The target is Bridging integrator 3 from Cynoglossus semilaevis.

Target sequence: KTVERDFEREYDKLQKLEDQTKKLHKDMKKSTEADLAMSKAAVKISADLLSNPLCEQDQAFLESMTALDTAMKRMDSFNQEKVILFSQSVLWITSGWLGV

Starting minibinder sequence: MDEEEFEAFEEALEEFEEELEELEESSSSSPHAKGALAFHELLLLILKTQLKLIKIYKRGGKNGKRAIKVVKNSRKRMAKILQ

Predicted structure:
Amino acid sequence: KTVERDFEREYDKLQKLEDQTKKLHKDMKKSTEADLAMSKAAVKISADLLSNPLCEQDQAFLESMTALDTAMKRMDSFNQEKVILFSQSVLWITSGWLGV
Amino acid sequence: MDEEEFEAFEEALEEFEEELEELEESSSSSPHAKGALAFHELLLLILKTQLKLIKIYKRGGKNGKRAIKVVKNSRKRMAKILQ
């Protein structure tokens, strides 16, 4: 009885942890994908601005748009790295530990 | 689960804990990094709970098959969720 009660308590705990992890994973995945989508769009904006004819006519404008493009590319690179690290973490856990 | 499999599971847990500690030390204080740490801590707790379930039934000396079945099913569910 005591062993059975302890087992049922831990089993209930396991089910709750699975639910919490499922919800967090879903929210984290959405957050990471949104960050990547946002930074990809930001790189497109800075690329469009670099194509503006004002870049040929106004050196200060060119310098500002170049700095913006550099910042947006750096942000996109960080977001791509976050997606890769999150995916590799999940894959390692599922193929090694949860997949036994 | 034979004794070698059980010990391999315990070793895998220790390796996961070490990797989580390294992740914590190298991570920024940003909300995204904190969320990633919390996610991995929840996974560690799941694995520890699975091990505890097996230990509980091993001490009872019978129904180890139930514990293994529950843990295998938990691992299959988590693998599908985490894809």

All structures and shifts in binding described here are computed predictions, and none has been checked by experiment.

## Step 1

Q: True or false: the binder changes G35A/L45S/Q50N/M78L boost predicted affinity for the target.

A: False; predicted affinity stays level. Binder M78, in helix 3, rests against target E18 and T21, whereas leucine only grazes target W97. In helix 2, N50 loosens contact with target L14, S45 still meets target L17, and A35 remains marginal. These losses appear tolerable together, and the starting design remains the parent.

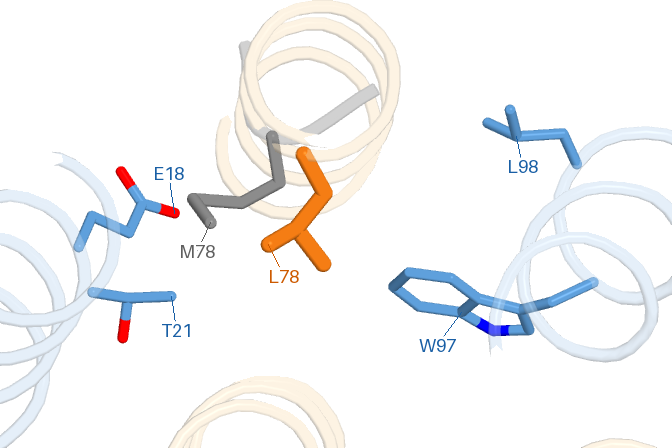
Binder change M78L with target E18, T21, W97 and L98, showing the old side chain in gray, the new one in orange and target residues in blue. The close-ups each come from a single predicted structure, whose polar contacts are dashed; the discussion ignores those that don't recur across predictions.

## Step 2

Q: Is the A12N/F16W/L42M/L45D variant expected to bind the target worse?

A: No, about equally. In binder helix 1, W16 keeps target W92 and trades I93 for G96, while position 12 still has no lasting contact. Binder M42 adds target Q20 to T21, and D45 nearly loses target L17. Charge seems acceptable at position 45, perhaps because it can face water. The parent stays.

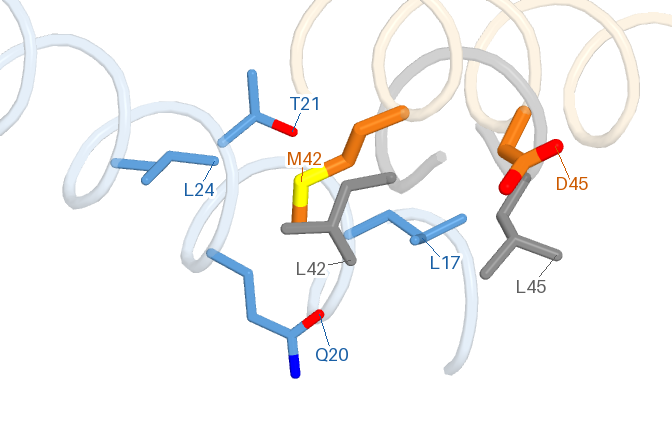
Binder changes L42M/L45D with target L17, Q20, T21 and L24.

## Step 3

Q: Sort T49H/L82H into one of three predicted bins: stronger binder, weaker binder, or no change.

A: No change. Binder T49 lies against target E10 and L14; histidine instead hydrogen-bonds to E10 and touches K13 and L17. Binder H82 exchanges target H25 and T94 for L91. The new contacts may merely replace what is lost, and neither change is kept.

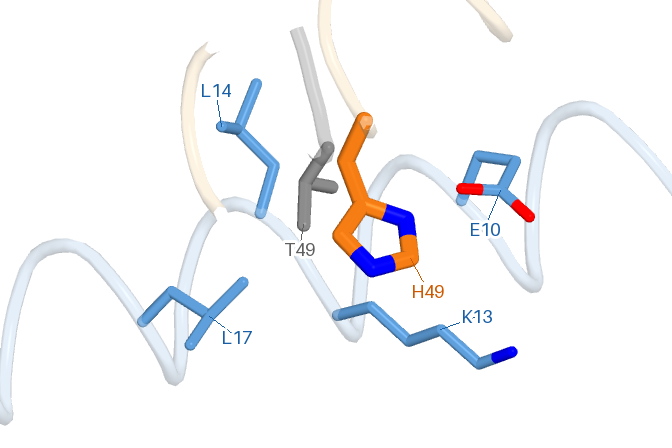
Binder change T49H with target E10, K13, L14 and L17.

## Step 4

Q: What verdict would you give A36M/R59K for predicted binding?

A: Favourable; predicted binding goes up. In helix 2, binder A36 hardly reaches target M28, but methionine settles against both M28 and F86. Position 59 has no lasting contact either way, and binder I56 loses target V3 and E10. A longer side chain covering a nonpolar patch is the likely explanation, though A36M is not tested alone. Both changes enter the parent.

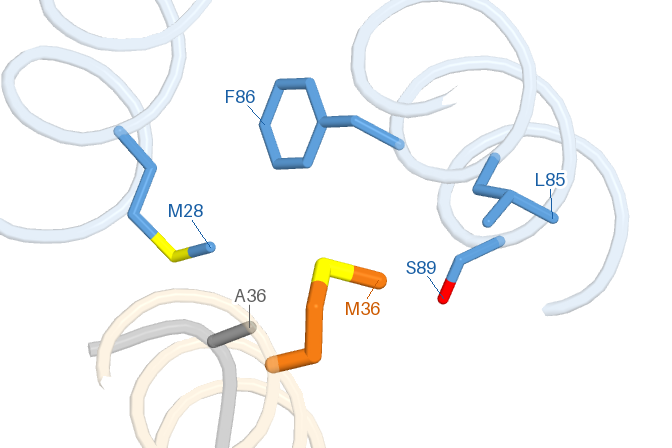
Binder change A36M with target M28, L85, F86 and S89.

## Step 5

Q: True or false: K52R/A79I raises the binder's computed affinity.

A: False; computed affinity holds steady. Binder R52 preserves lysine's salt bridge to target E10 but sits near the positive target K13. Binder A79 only brushes target L98, while isoleucine lies against T94, W97 and L98. The contacts do not explain why this extra packing brings no gain. The parent is unchanged.

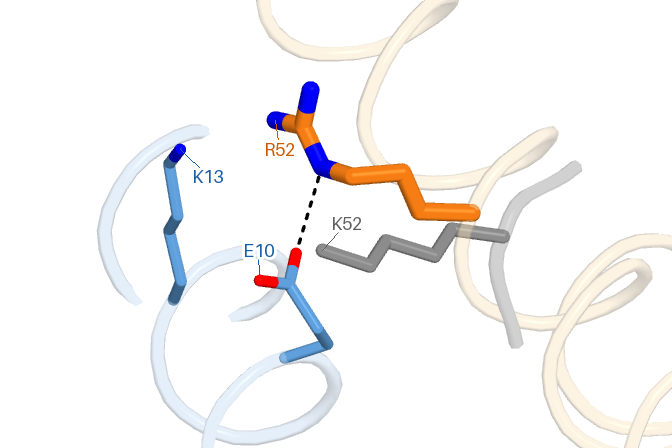
Binder change K52R with target E10 and K13.

## Step 6

Q: Is V70A/N73R predicted to bind the target worse?

A: No, about the same. In helix 3, the smaller A70 still meets target Y11, which R73 now skims. Binder R77 gains a salt bridge to target D19 but approaches the like-charged K22, while binder L42 and L53 lose some packing. These shifts may cancel, and the parent stands.

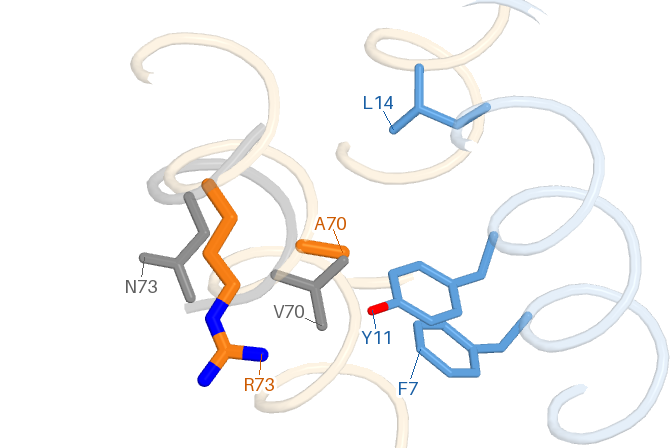
Binder changes V70A/N73R with target F7, Y11 and L14.

## Step 7

Q: Where does the prediction place F6I/H32F/K52R/N73R: stronger binder, weaker binder, or no change?

A: Stronger binder. Binder H32, in helix 2, touches only target K82; phenylalanine also reaches M28 and T32, and its nonpolar ring plausibly suits the patch that binder M36 already occupies. Binder I6 has no lasting contact, R52 keeps the salt bridge to target E10, and R73 grazes target Y11. Both arginines have appeared in neutral variants, so H32F is the likeliest contributor, though it is not isolated. All four changes carry forward.

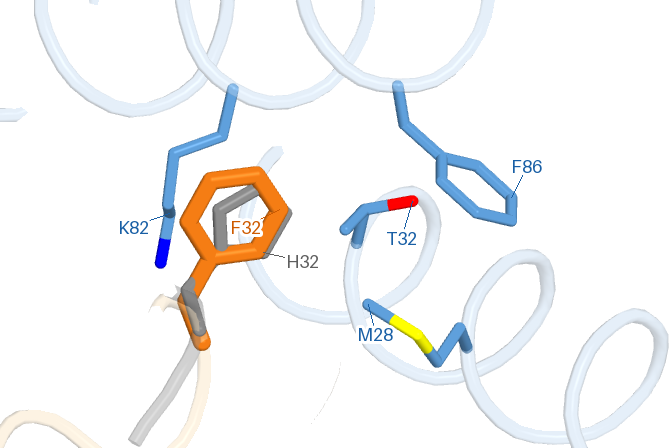
Binder change H32F with target M28, T32, K82 and F86.

## Step 8

Q: What is your verdict on G35A/L53A for modelled binding?

A: Unfavourable; modelled binding falls sharply. Binder L53, in helix 2, nestles among target F7, E10 and Y11. Alanine retains only F7, and the binder docks differently, with A35 making no lasting contact. G35A is tolerated in step 1, which points to the loss of leucine's bulk as the probable cause. The parent is retained.

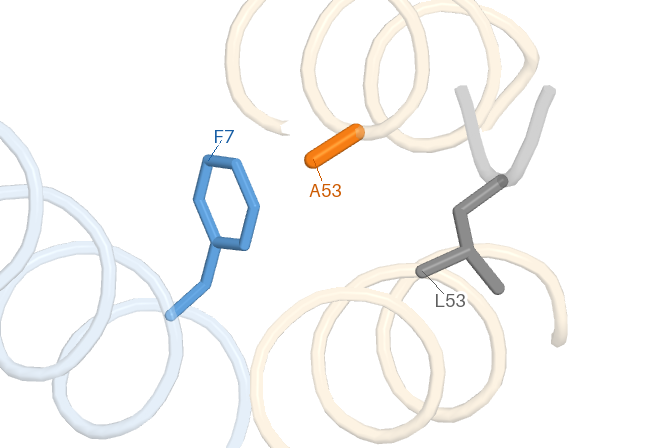
Binder change L53A with target F7, the old binder superimposed on the new pose.

## Step 9

Q: True or false: F16M/I56M/R77H/L82N improves predicted affinity.

A: False; predicted affinity is essentially unchanged. Binder H77 gives up the salt bridges to target E18 and D19. Binder N82 replaces some of leucine's packing with hydrogen bonds to target H25 and S87, which may compensate. The methionines preserve most earlier contacts, M16 with target W97 and M56 with target D6, F7 and E10. Nothing is carried forward.

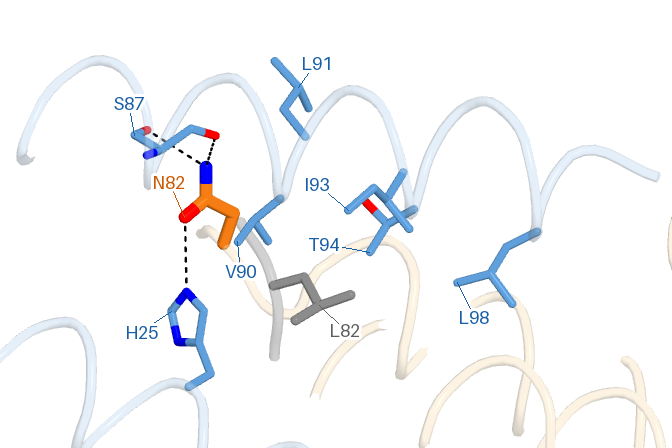
Binder change L82N with target residues including H25, S87, V90 and T94.

## Step 10

Q: Should we expect the A8I/E15H variant to bind worse?

A: No, about equally well. Both changes lie in helix 1. Binder A8 only skims target V100, and isoleucine makes no lasting contact; neither does position 15, before or after. With so little interface involved, a flat result is unsurprising. The parent stays.

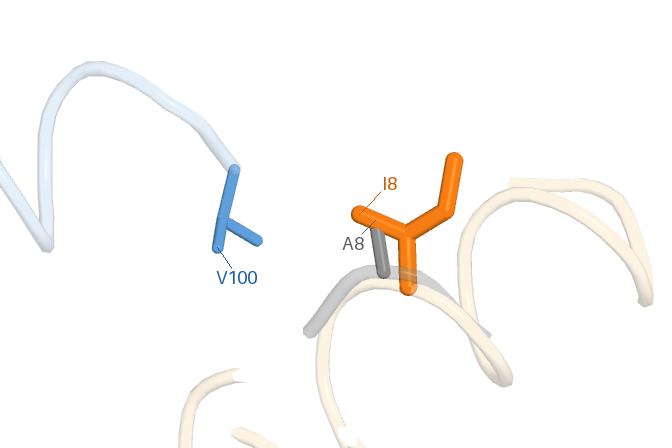
Binder change A8I with target V100.

## Step 11

Q: Sort F16Y/G35L/I46D/I56K by predicted binding: stronger, weaker, or no change.

A: Much weaker. In helix 2, binder I46 fits against target L14, L17 and E18, and aspartate keeps only L17. A negative charge among leucines and beside a glutamate is probably costly. Binder K56 also abandons isoleucine's packing around target F7. Binder Y16 moves from target W97 to W92 and I93, and L35 reaches target M28. Blame cannot be assigned to one change, and the parent stands.

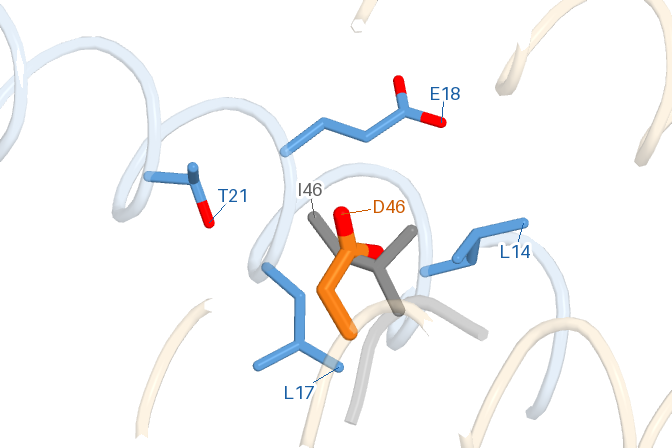
Binder change I46D with target L14, L17, E18 and T21.

## Step 12

Q: What verdict does I46T/I56A/S74V/M78F earn for computed binding?

A: Unfavourable; computed binding drops steeply. The smaller binder T46 only grazes target L14, L17 and T21, and A56 loses all steady contact. Binder V74 lacks the hydroxyl that hydrogen-bonds to target E18, while F78 keeps target E18 and T21 but loses L98. As in step 11, both isoleucines are replaced, suggesting that their packing matters, though the helix 3 changes may share the cost. The parent is kept.

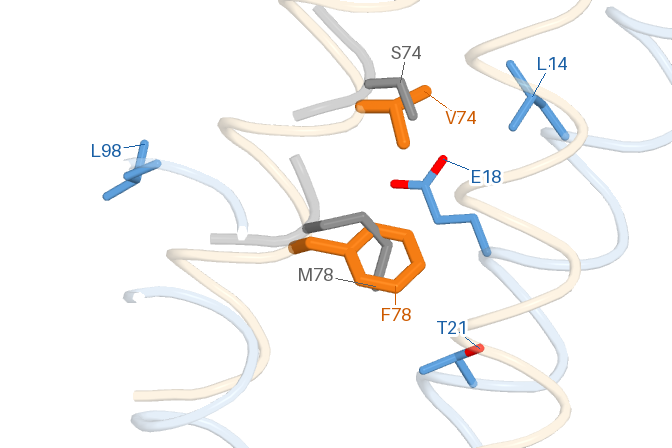
Binder changes S74V/M78F with target L14, E18, T21 and L98.

## Step 13

Q: True or false: F16M/L53E/M78Y/I81V increases modelled affinity.

A: False; modelled affinity goes far down. Binder E53 hydrogen-bonds to the backbone of target Y11, but loses F7 and puts an acid beside target E10. Binder Y78 shifts from target E18 and L98 toward K22 and W97, V81 loosens its hold on target K22, and M16 meets target W92 and I93. Given step 8, losing L53 is a plausible main cause. None of these changes is adopted.

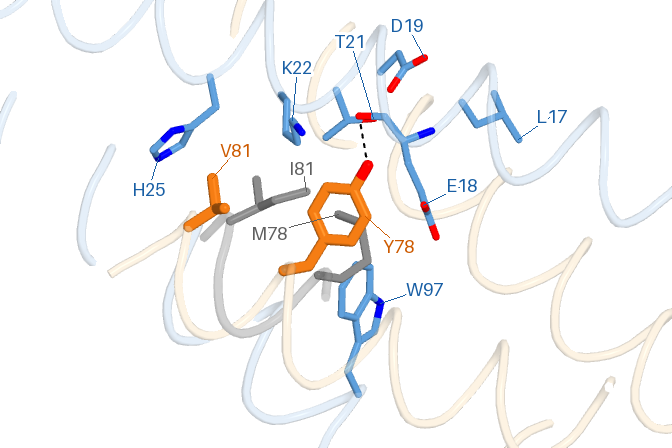
Binder changes M78Y/I81V with target residues including E18, T21, K22, H25 and W97.

## Step 14

Q: Is the L45F/L53D variant predicted to bind worse?

A: Yes, far worse. In the parent, binder L45 meets target L17, and L53 meets target F7, E10 and Y11. The variant cannot be placed reliably on the target, so its contacts are unknown. Position 45 accepts serine and aspartate in earlier steps, so suspicion falls on the short, charged D53, although a bulky F45 could contribute. The parent remains.

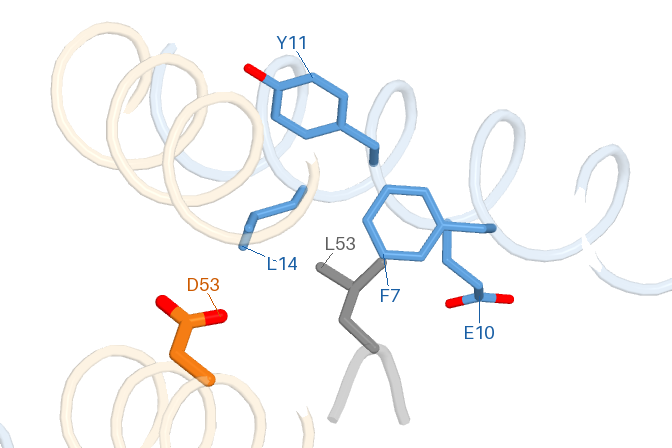
Binder change L53D with target F7, E10, Y11 and L14, the variant superimposed on the parent's pose.

## Step 15

Q: Which predicted bin takes A12M/F16E/H40P/R75P: stronger binder, weaker binder, or no change?

A: A much weaker binder. Binder positions 12 and 16 both let go of target W97. Binder P40 loses the hydrogen bond to target S89, and P75 trades one to the backbone of target V100 for contact with W97. The pose shifts, and binder F32 leaves target M28 and T32. Proline lacks a backbone NH and may distort helices 2 and 3, but that effect cannot be separated from the lost packing. The parent is unchanged.

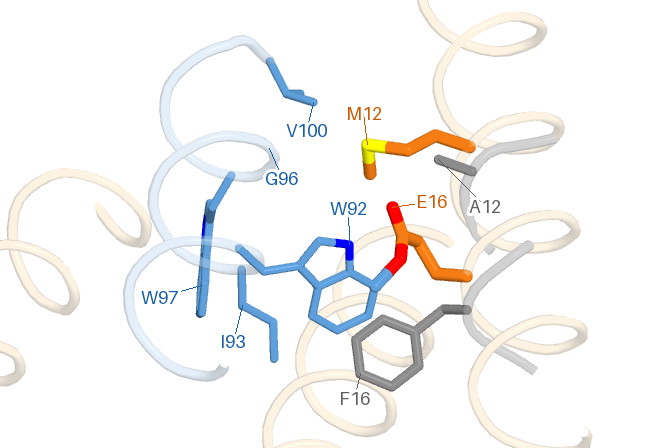
Binder changes A12M/F16E with target W92, I93, G96, W97 and V100.

## Step 16

Q: How would you judge E19G/L53A for predicted binding?

A: Unfavourable; predicted binding is greatly reduced. Binder G19 loses glutamate's contact with target W92 and may loosen helix 1. Binder A53 again holds only target F7, and the binder again docks differently. Two variants sharing only L53A now behave alike, strengthening the inference that this leucine anchors the pose. The parent stays.

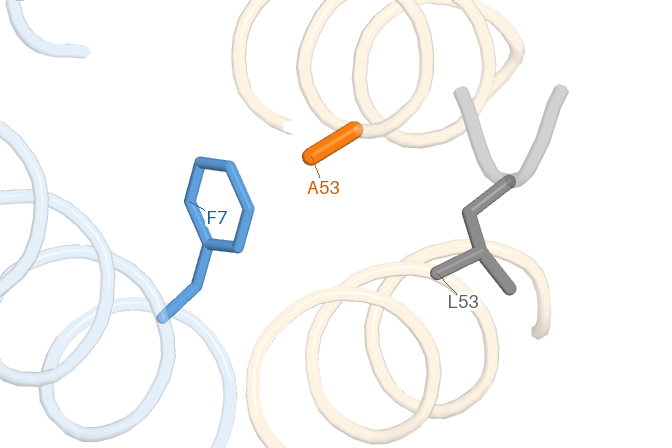
Binder change L53A with target F7, the old binder overlaid on the new pose.

## Step 17

Q: True or false: V70A/R77K is expected to boost affinity.

A: False; expected affinity stays level. Binder K77 keeps arginine's salt bridges to target E18 and D19, and A70 still touches target Y11. Either positive side chain seems to serve this acidic pair. The close approach to target K22 disappears without evident benefit, and the parent stands.

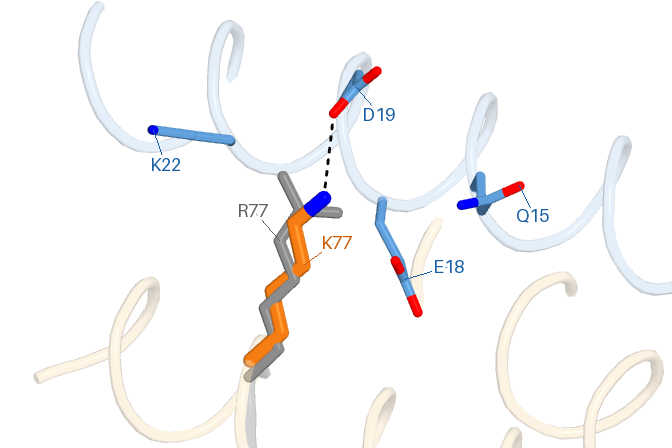
Binder change R77K with target Q15, E18, D19 and K22.

## Step 18

Q: Does the F32P/L82V variant bind worse in the prediction?

A: Yes, worse. Binder F32 covers target M28, T32 and K82, whereas proline merely brushes K82. Binder V82 keeps target V90 but loses H25 and T94. Other replacements at binder position 82 appear in neutral variants, so losing the ring at 32 is the likelier cause, in keeping with step 7. Neither change is kept.

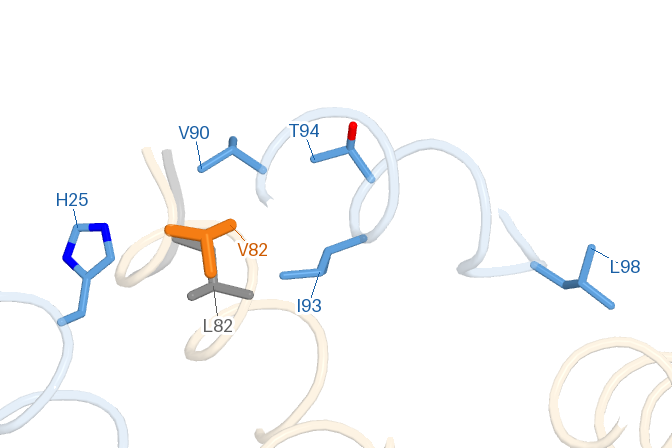
Binder change L82V with target H25, V90, I93, T94 and L98.

## Step 19

Q: Sort E3D/F16I into a predicted bin: stronger binder, weaker binder, or no change.

A: Stronger binder. Binder position 3 has no lasting contact either way. The parent's F16 leans on target W97, while isoleucine sits against I93. Target W97 now gains hydrogen bonds from binder Q50 and, at its backbone, from binder R75. A compact, branched side chain may let the tryptophan settle better, but F16I is not tested alone. Both changes are kept.

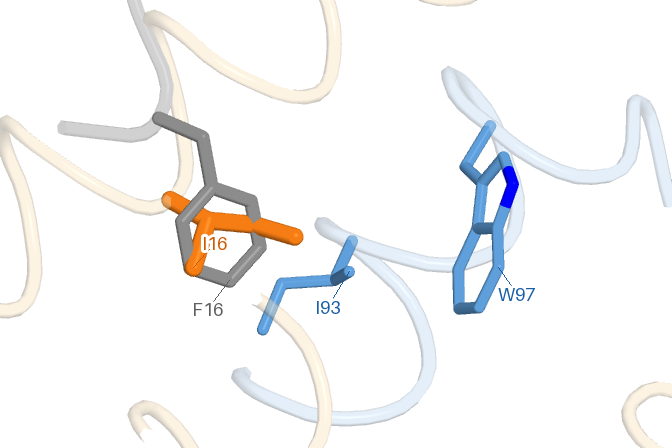
Binder change F16I with target I93 and W97.

## The resulting design

The best design carries E3D/F6I/F16I/H32F/A36M/K52R/R59K/N73R, from steps 4, 7 and 19. It is predicted to bind far better than the start, and its interface is modelled with confidence.

Final sequence: MDDEEIEAFEEALEEIEEELEELEESSSSSPFAKGMLAFHELLLLILKTQLRLIKIYKKGGKNGKRAIKVVKRSRKRMAKILQ

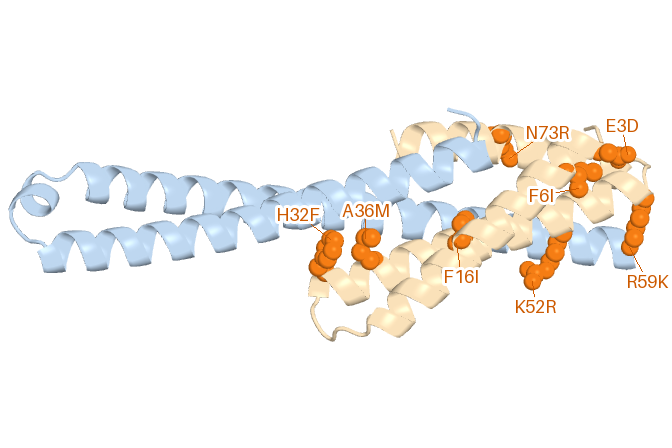
The final complex, with the target in pale blue, the binder in pale orange and side chains that differ from the start as orange spheres.

The predictions favour a long nonpolar face on binder helix 2. Leucine at 53, against target F7 and E10, has the best support, since every variant replacing it fares far worse. They also favour sizeable nonpolar side chains at 46, against target L14 and L17, and at 56, against target F7. At the other end, binder F32 and M36 extend this face over target M28, beside the never-varied F39 on target F86 and V90.

Around that core, the favoured design sets binder I16 against target I93 and offers hydrogen bonds to target W97 from Q50 and R75. Binder S74 hydrogen-bonds to target E18, and M78 lies against target T21 and L98. A positive side chain at 77 complements target E18 and D19, though it does not appear essential. Binder positions 8, 15, 45, 49, 70 and 82 tolerate some variation.

The predictions argue against small or charged residues at binder positions 46, 53 and 56, and against proline at 32, 40 or 75. Each lesson is inferred from combined changes, but together they favour preserving the nonpolar core and extending its packing over the target's M28 and F86 patch.